Engineer: The target is mitochondrial glutaredoxin-2 from Pterygota: MKYFFIIFIISCYFFMGLRSSTMVNMEGPVAKFVKEQIPKEKVVIFSKSYCPYCKMAKEVFDKLSQKYYALELDQREDGEEIQDVLKEITGARSVPRVFINGNFVGGGSDVKALQEKGELVKLLQ

The starting minibinder is: QPFTKDDLMDFAQDAFARFAAKILERAENGELSDAELEEKALEFLELQRRFAEGRGGQDRYQVIQDLEKALANL

Modelled complex:
Amino acid sequence: MKYFFIIFIISCYFFMGLRSSTMVNMEGPVAKFVKEQIPKEKVVIFSKSYCPYCKMAKEVFDKLSQKYYALELDQREDGEEIQDVLKEITGARSVPRVFINGNFVGGGSDVKALQEKGELVKLLQ
Amino acid sequence: QPFTKDDLMDFAQDAFARFAAKILERAENGELSDAELEEKALEFLELQRRFAEGRGGQDRYQVIQDLEKALANL
């Protein structure tokens, strides 16, 4: 029990120091845009062009010959606000944020794990 | 293939939060002995120390990769 509180307290201090909370307008034009992109294609990846985990996710779909739509947030002026919106939708700002048939399935490691378990093909139906 | 500083912070926040949450979940479910919980807590703290003390993006990226591996083994 004692170690639970220690880990929790330290994690709270660490994450509070890493990034300030930002209020994002979930009714604004950027949030509307993100919500429109999520179901736009069968596979939608919110990505950064240089990100190794984004490349990992793309390679998984490439091996399946599955077409994906990647929105490169590092090439947009509203990229940071899109990440804030994605934090509200998915729980994290990290890229990639991968959606299949409008449903959030995880980041790059999650997509790779789903493929290794044979579950990704089922989601792509 | 270095992340920006902000990218590394975003990844670290997500990964450490998921690691802490998984430890607590398994402990709540009775899946961790006191010794195992101590081991995971010490591992968590060592990874946080390495991340904070990292001298560049590559060092911190390596910590994130090690953390993802540790999370996968929980």

Analyst: All structures and binding outcomes discussed here are computed predictions, not measurements.

Engineer: Binder Ile23 and Leu24, in helix 1, make no steady target contact. If I23F/L24V were built, would it beat the starting design?

Analyst: Probably not; they are predicted to be even, so the start stays. The pose shifts and Phe23 meets target Phe5, while Val24 finds no partner. That added contact brings no evident gain.

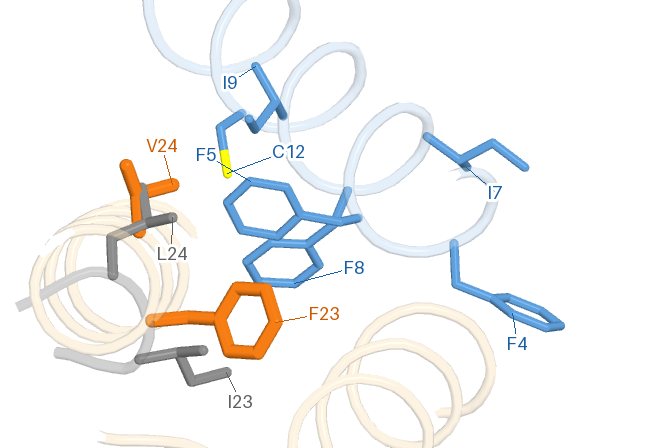
I23F/L24V near target Phe5 and Phe8, with old side chains gray, new ones orange and target residues blue. Here and below, any dashes link polar atoms that lie close in one sampled model; the text goes by what most predictions agree on, which may be fewer bonds.

Engineer: Binder Asp6, in helix 1, lies near the similarly charged target Glu80. What happens with D6R?

Analyst: Predicted binding increases greatly, making this the best design so far. Arg6 forms a salt bridge with Glu80 and rests against target Arg93 despite their shared charge. Relieving the repulsion between two acids probably helps.

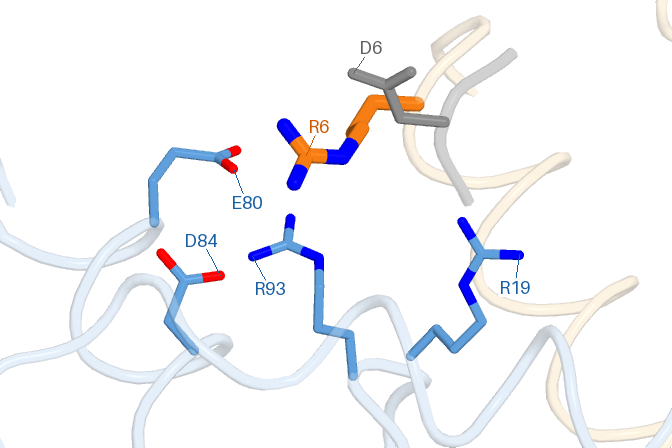
D6R with target Glu80 and Arg93.

Engineer: In helix 1, binder Asp10 pairs with target Arg93. Binder Asp14 touches target Ala92, hydrogen-bonds to Ser94 and pairs with Arg97. Summarise the consequence of D10R/D14Y.

Analyst: Sharply reduced binding is predicted, and the mutant is dropped. It has no reliable pose to inspect. Removing two acids that face arginines plausibly spoils the charge match, though neither change is isolated.

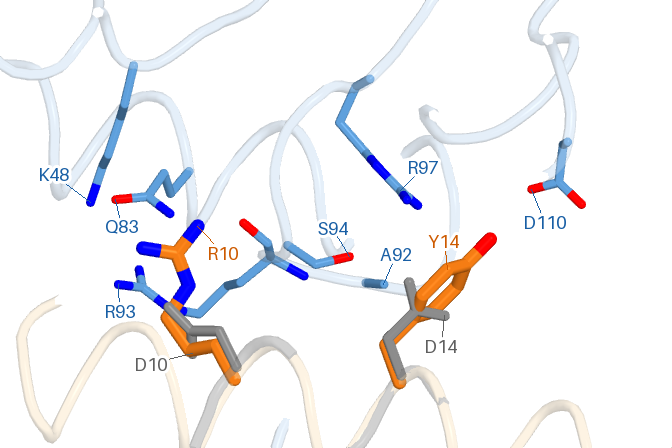
D10R/D14Y laid onto the earlier pose, with target Arg93, Ser94 and Arg97.

Engineer: Binder Gln13, in helix 1, only grazes target Tyr13. Does Q13E hurt binding?

Analyst: No, it is predicted to help, and it is carried forward. Glu13 hydrogen-bonds to target Ser20 and forms a salt bridge with target Lys87. That charge pairing, unavailable to glutamine, may explain the gain.

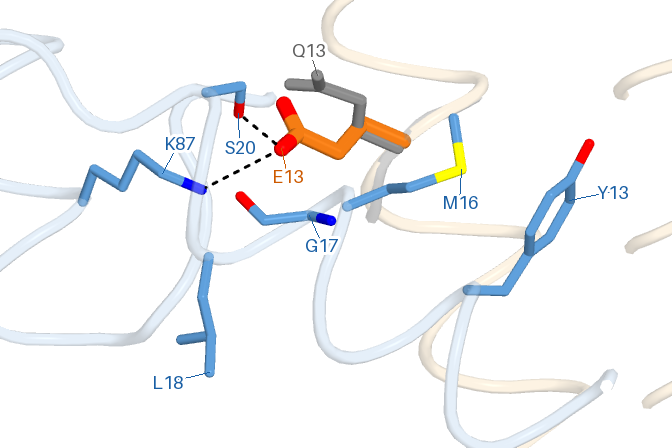
Q13E with target Tyr13, Ser20 and Lys87.

Engineer: Binder Phe3, in the opening loop, lies against target Tyr50, Cys51 and Pro52, and binder Ala41, in helix 2, against target Ile6. Would F3M/A41M beat the best design so far?

Analyst: Most likely, yes, by the prediction, and both changes stay. Met3 keeps only Pro52, while Met41 reaches target Phe4, Phe5 and Phe8. In the shifted pose, helix 1 gains packing with target Phe8 and Phe15 but loses some contacts, including the bond to target Ser20. Better coverage of the aromatic target helix may be responsible, but neither change can take sole credit.

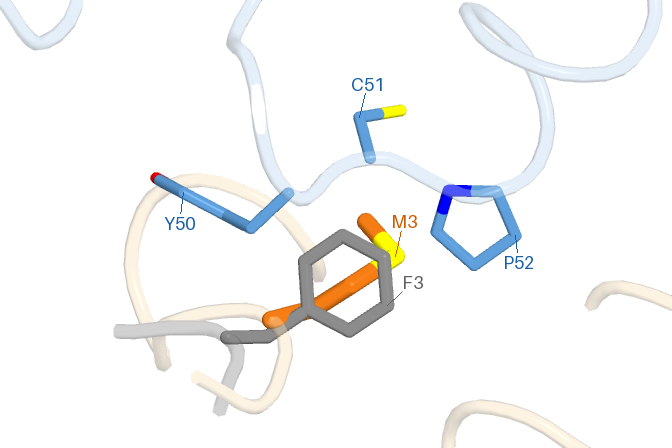
F3M with target Tyr50, Cys51 and Pro52.

Engineer: Binder Leu8, in helix 1, has no lasting target contact. Suppose I introduce L8V: what happens?

Analyst: Predicted binding decreases, so Leu8 stays. Val8 has no target partner either, and binder Met3 gains contact with target Cys51, so the contacts don't explain the loss. Valine's lower preference for helices might contribute.

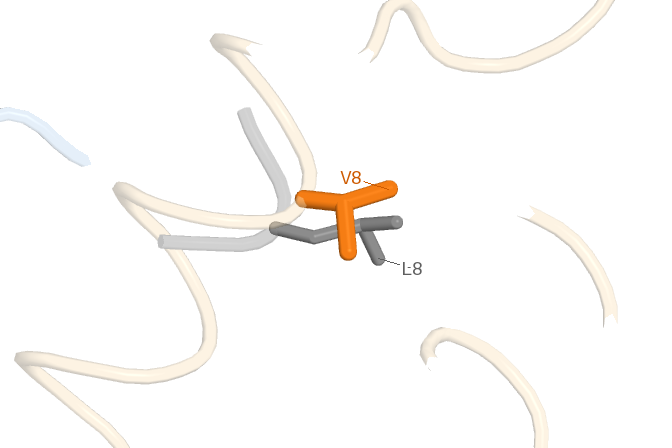
L8V, with no target residue close enough to draw.

Engineer: Binder Asp10 pairs with target Arg93, and binder Tyr61, in helix 3, rests on target Pro52 and Tyr53. Sum up D10F/Y61E.

Analyst: Much weaker predicted binding, so neither is kept. No dependable pose emerges. One change removes a salt-bridging acid and the other puts a charge where a ring packed; either could be costly.

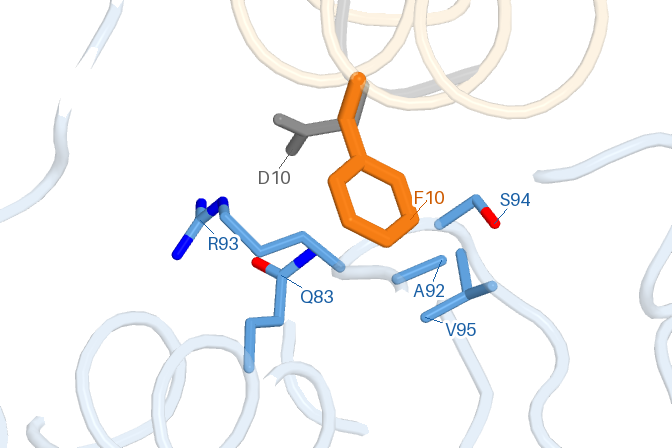
D10F laid onto the earlier pose, near target Gln83 and Arg93.

Engineer: Binder Arg6 bridges to target Glu80 and sits near target Arg93. Does R6K hurt?

Analyst: No, predicted binding is essentially unchanged, and Arg6 stays. Lys6 remains near Arg93 but lacks the salt bridge. This suggests that the earlier gain owes more to replacing the acid than to that particular bridge.

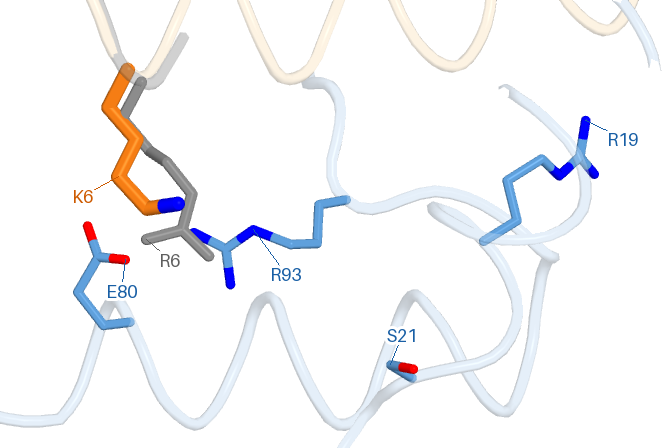
R6K with target Glu80 and Arg93.

Engineer: Binder Tyr61 leans against target Pro52 and Tyr53. Assuming Y61F were built, would it beat the best design so far?

Analyst: Probably not; they come out level in the prediction, so Tyr61 remains. Phe61 keeps both contacts, suggesting that the ring does the packing and the hydroxyl is dispensable.

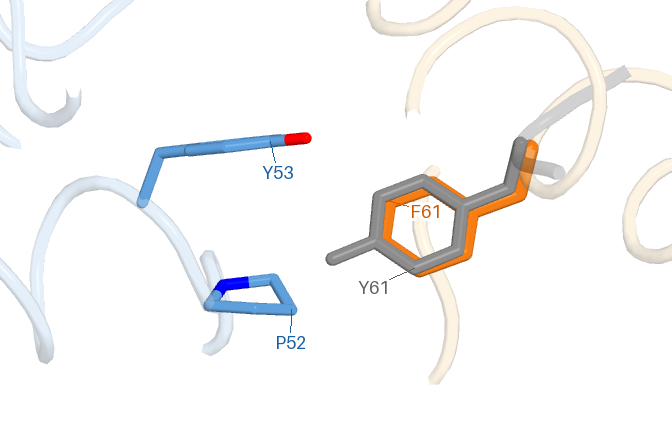
Y61F with target Pro52 and Tyr53.

Engineer: Binder Met9, in helix 1, touches target Arg19. What happens to binding with M9R?

Analyst: It is expected to stay put, and Met9 is retained. Arg9 has no steady partner, and binder Ala20 and Leu24 lose touch with target Phe8. These contacts seem to contribute little.

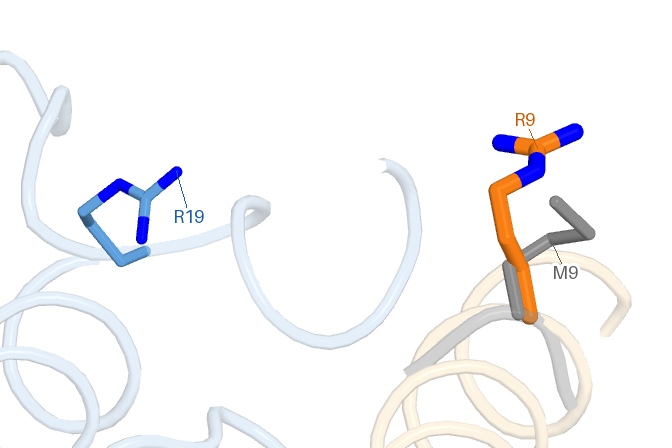
M9R with target Arg19.

Engineer: Binder Glu13 forms a salt bridge with target Lys87. Summarise the effect of E13L.

Analyst: Unaltered binding is predicted, so Glu13 stays. Leu13 trades the bridge for packing against target Phe15, and binder Ala20 and Leu24 again leave target Phe8. Hydrophobic contact may compensate for the lost charge pair.

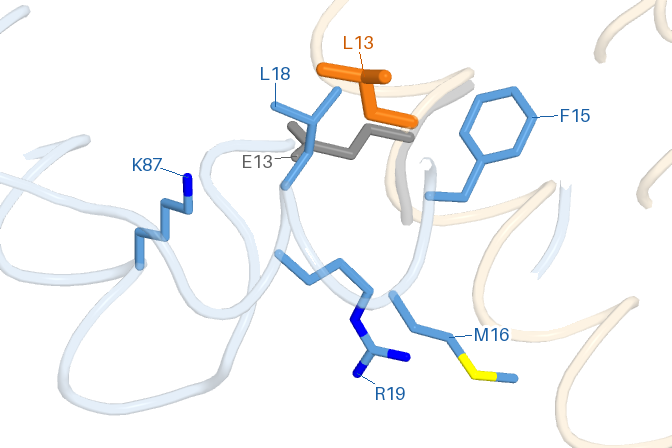
E13L with target Phe15 and Lys87.

Engineer: In helix 2, binder Asp34 has no steady partner, while binder Phe44 sits against target Phe8 and Cys12. Does D34Q/F44Y hurt?

Analyst: No, modelled binding is about the same, and neither is adopted. Gln34 just brushes target Met1, and Tyr44 keeps the old ring's contacts, which probably explains the tie.

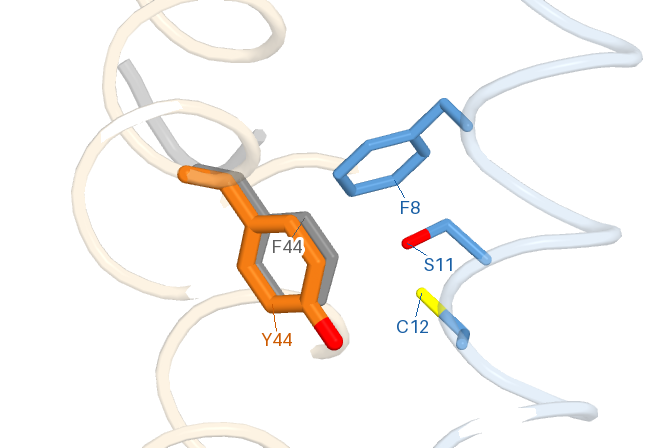
F44Y with target Phe8, Ser11 and Cys12.

Engineer: Binder Gln48, in helix 2, hydrogen-bonds to target Ser11 and touches target Phe15. Would a Q48L mutant outdo the best design so far?

Analyst: Probably not; the prediction has them even, and Gln48 stays. Leu48 holds neither contact, so the hydrogen bond appears to add little, perhaps because water can satisfy the same groups.

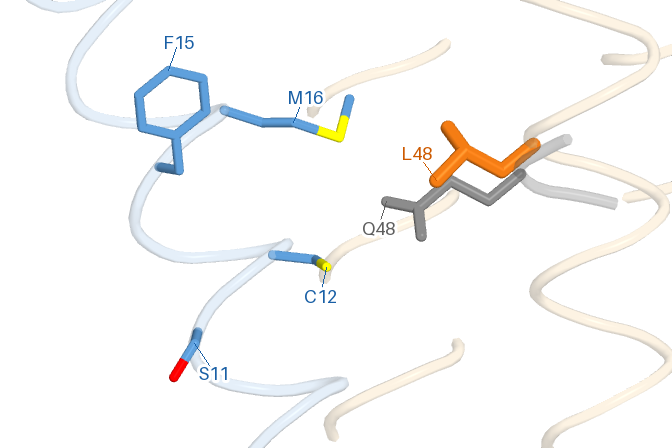
Q48L with target Ser11 and Phe15.

Engineer: In helix 1, binder Arg18 skims target Asp110, and binder Ile23 contacts target Phe8. If I introduce R18Y/I23H, what happens?

Analyst: Predicted binding falls steeply, and the mutant is set aside. Neither new residue holds a target contact. The pose shifts, and binder Glu68 gains a hydrogen bond to target Tyr53, but further packing with target Phe5 and Phe8 is lost. Polar histidine may suit that oily patch poorly, or losing the positive charge near Asp110 may matter.

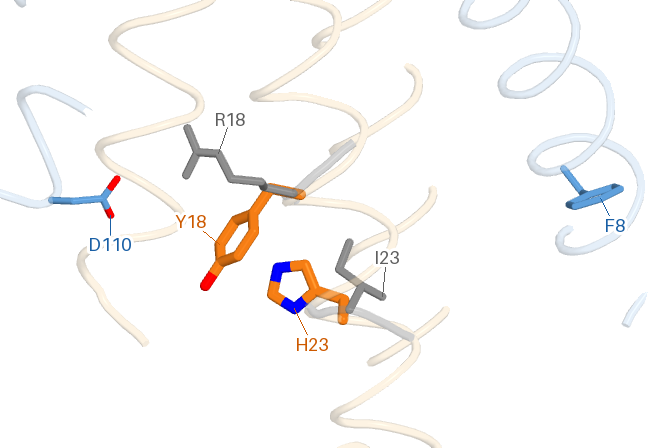
R18Y/I23H with target Phe8 and Asp110.

Engineer: Binder Asp14 engages target Ala92, Ser94 and Arg97, and binder Gln48 meets target Ser11 and Phe15. Sum up D14S/Q48L.

Analyst: Reduced binding is predicted, so neither is kept. Ser14 only grazes Ala92 and Ser94, losing the hydrogen bond and salt bridge, while Leu48 touches Phe15. Since Q48L alone is neutral, D14S is the likely cause: serine is shorter and has no charge to offer Arg97.

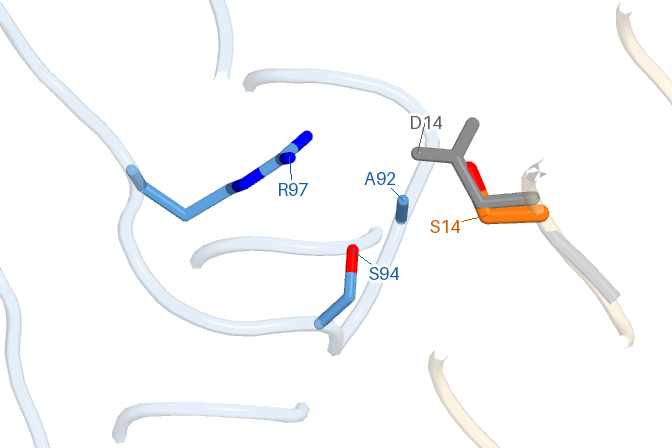
D14S with target Ala92, Ser94 and Arg97.

Engineer: Binder Ala15, in helix 1, has no steady target contact, and binder Glu68, in helix 3, hydrogen-bonds to target Ser109. Does A15F/E68D hurt?

Analyst: No, it is predicted to help greatly, giving a new best design so far. Both new side chains pack against target Tyr53, and Asp68 hydrogen-bonds to it as well as to Ser109. Binder Asp10 also gains a hydrogen bond to target Gln83. Surrounding Tyr53 with partners for its ring and polar groups probably helps, though the two changes' shares are unknown.

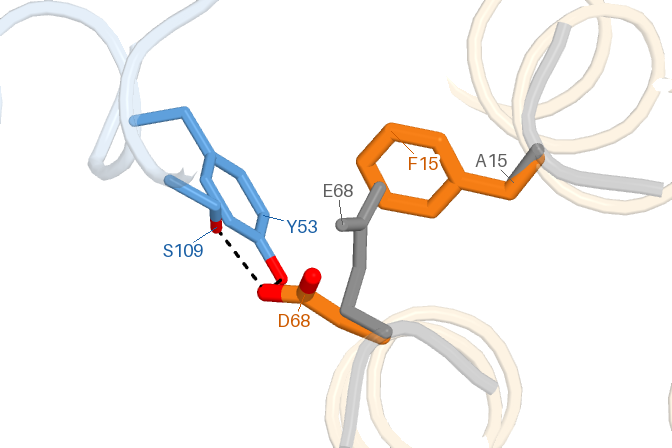
A15F/E68D with target Tyr53 and Ser109.

Engineer: Binder Asp10 now bonds to target Gln83 while pairing with target Arg93. Would D10F alone beat the best design so far?

Analyst: Probably not; it is predicted to fall far short, so Asp10 stays. No trustworthy pose results. With this change isolated, the acid looks essential, presumably because a phenyl ring can replace neither polar interaction.

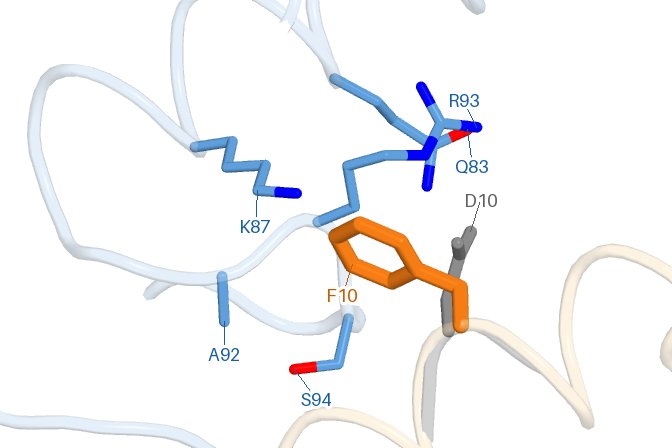
D10F laid onto the earlier pose, with target Gln83, Lys87 and Arg93.

Engineer: Binder Ala12, in helix 1, lightly touches target Phe15. What happens with A12I?

Analyst: Predicted binding drops sharply, and Ala12 is kept. Ile12 makes no steady target contact, and the pose shifts. Binder Ile64 gains target Tyr53, but binder Met3 loses target Cys51 and Pro52, and binder Asp10 its bond to target Gln83. The bulky, branched side chain may disturb how helix 1 sits.

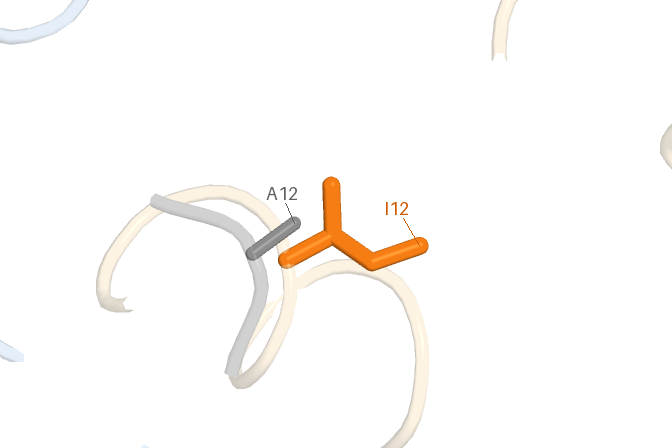
A12I, with no target residue near enough to show.

Engineer: Which design is best overall?

Analyst: The one carrying F3M/D6R/Q13E/A15F/A41M/E68D, predicted to bind far better than the start: QPMTKRDLMDFAEDFFARFAAKILERAENGELSDAELEEKMLEFLELQRRFAEGRGGQDRYQVIQDLDKALANL

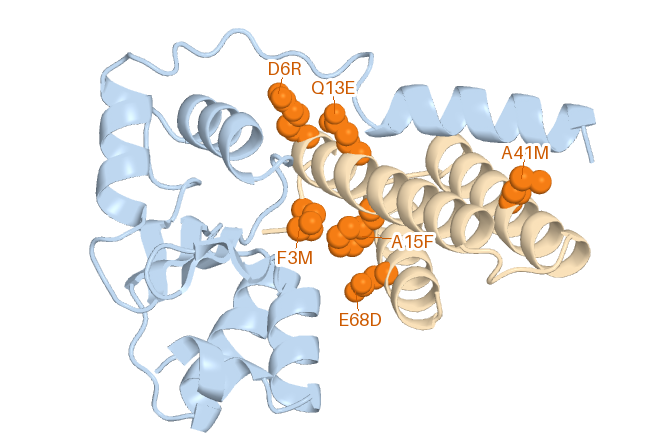
The final complex, with the target pale blue, the binder pale orange and side chains that differ from the start as orange spheres.

Engineer: What does this target want from a binder?

Analyst: The predictions favor acids at binder positions 10 and 14, facing target Arg93 and Arg97, and arginine or lysine at 6, near target Glu80. Binder position 13 accepts either glutamate for target Lys87 or leucine for target Phe15.

Around target Tyr53, they favor binder Phe15 and Asp68 together, with either tyrosine or phenylalanine at 61. Hydrophobic binder residues Ile23, Met41 and Phe44 cover target Phe8, while binder Met3 lies by target Pro52. Binder Asp7 pairs with target Lys48, and binder Phe11 nestles against target Cys51, Tyr53 and Val95, though no mutant tests either.

The predictions argue against an acid at binder position 6, losing the acids at 10 or 14, and combining Tyr18 with His23. They also disfavor valine at 8 and isoleucine at 12, even though those binder positions make little or no contact with the target.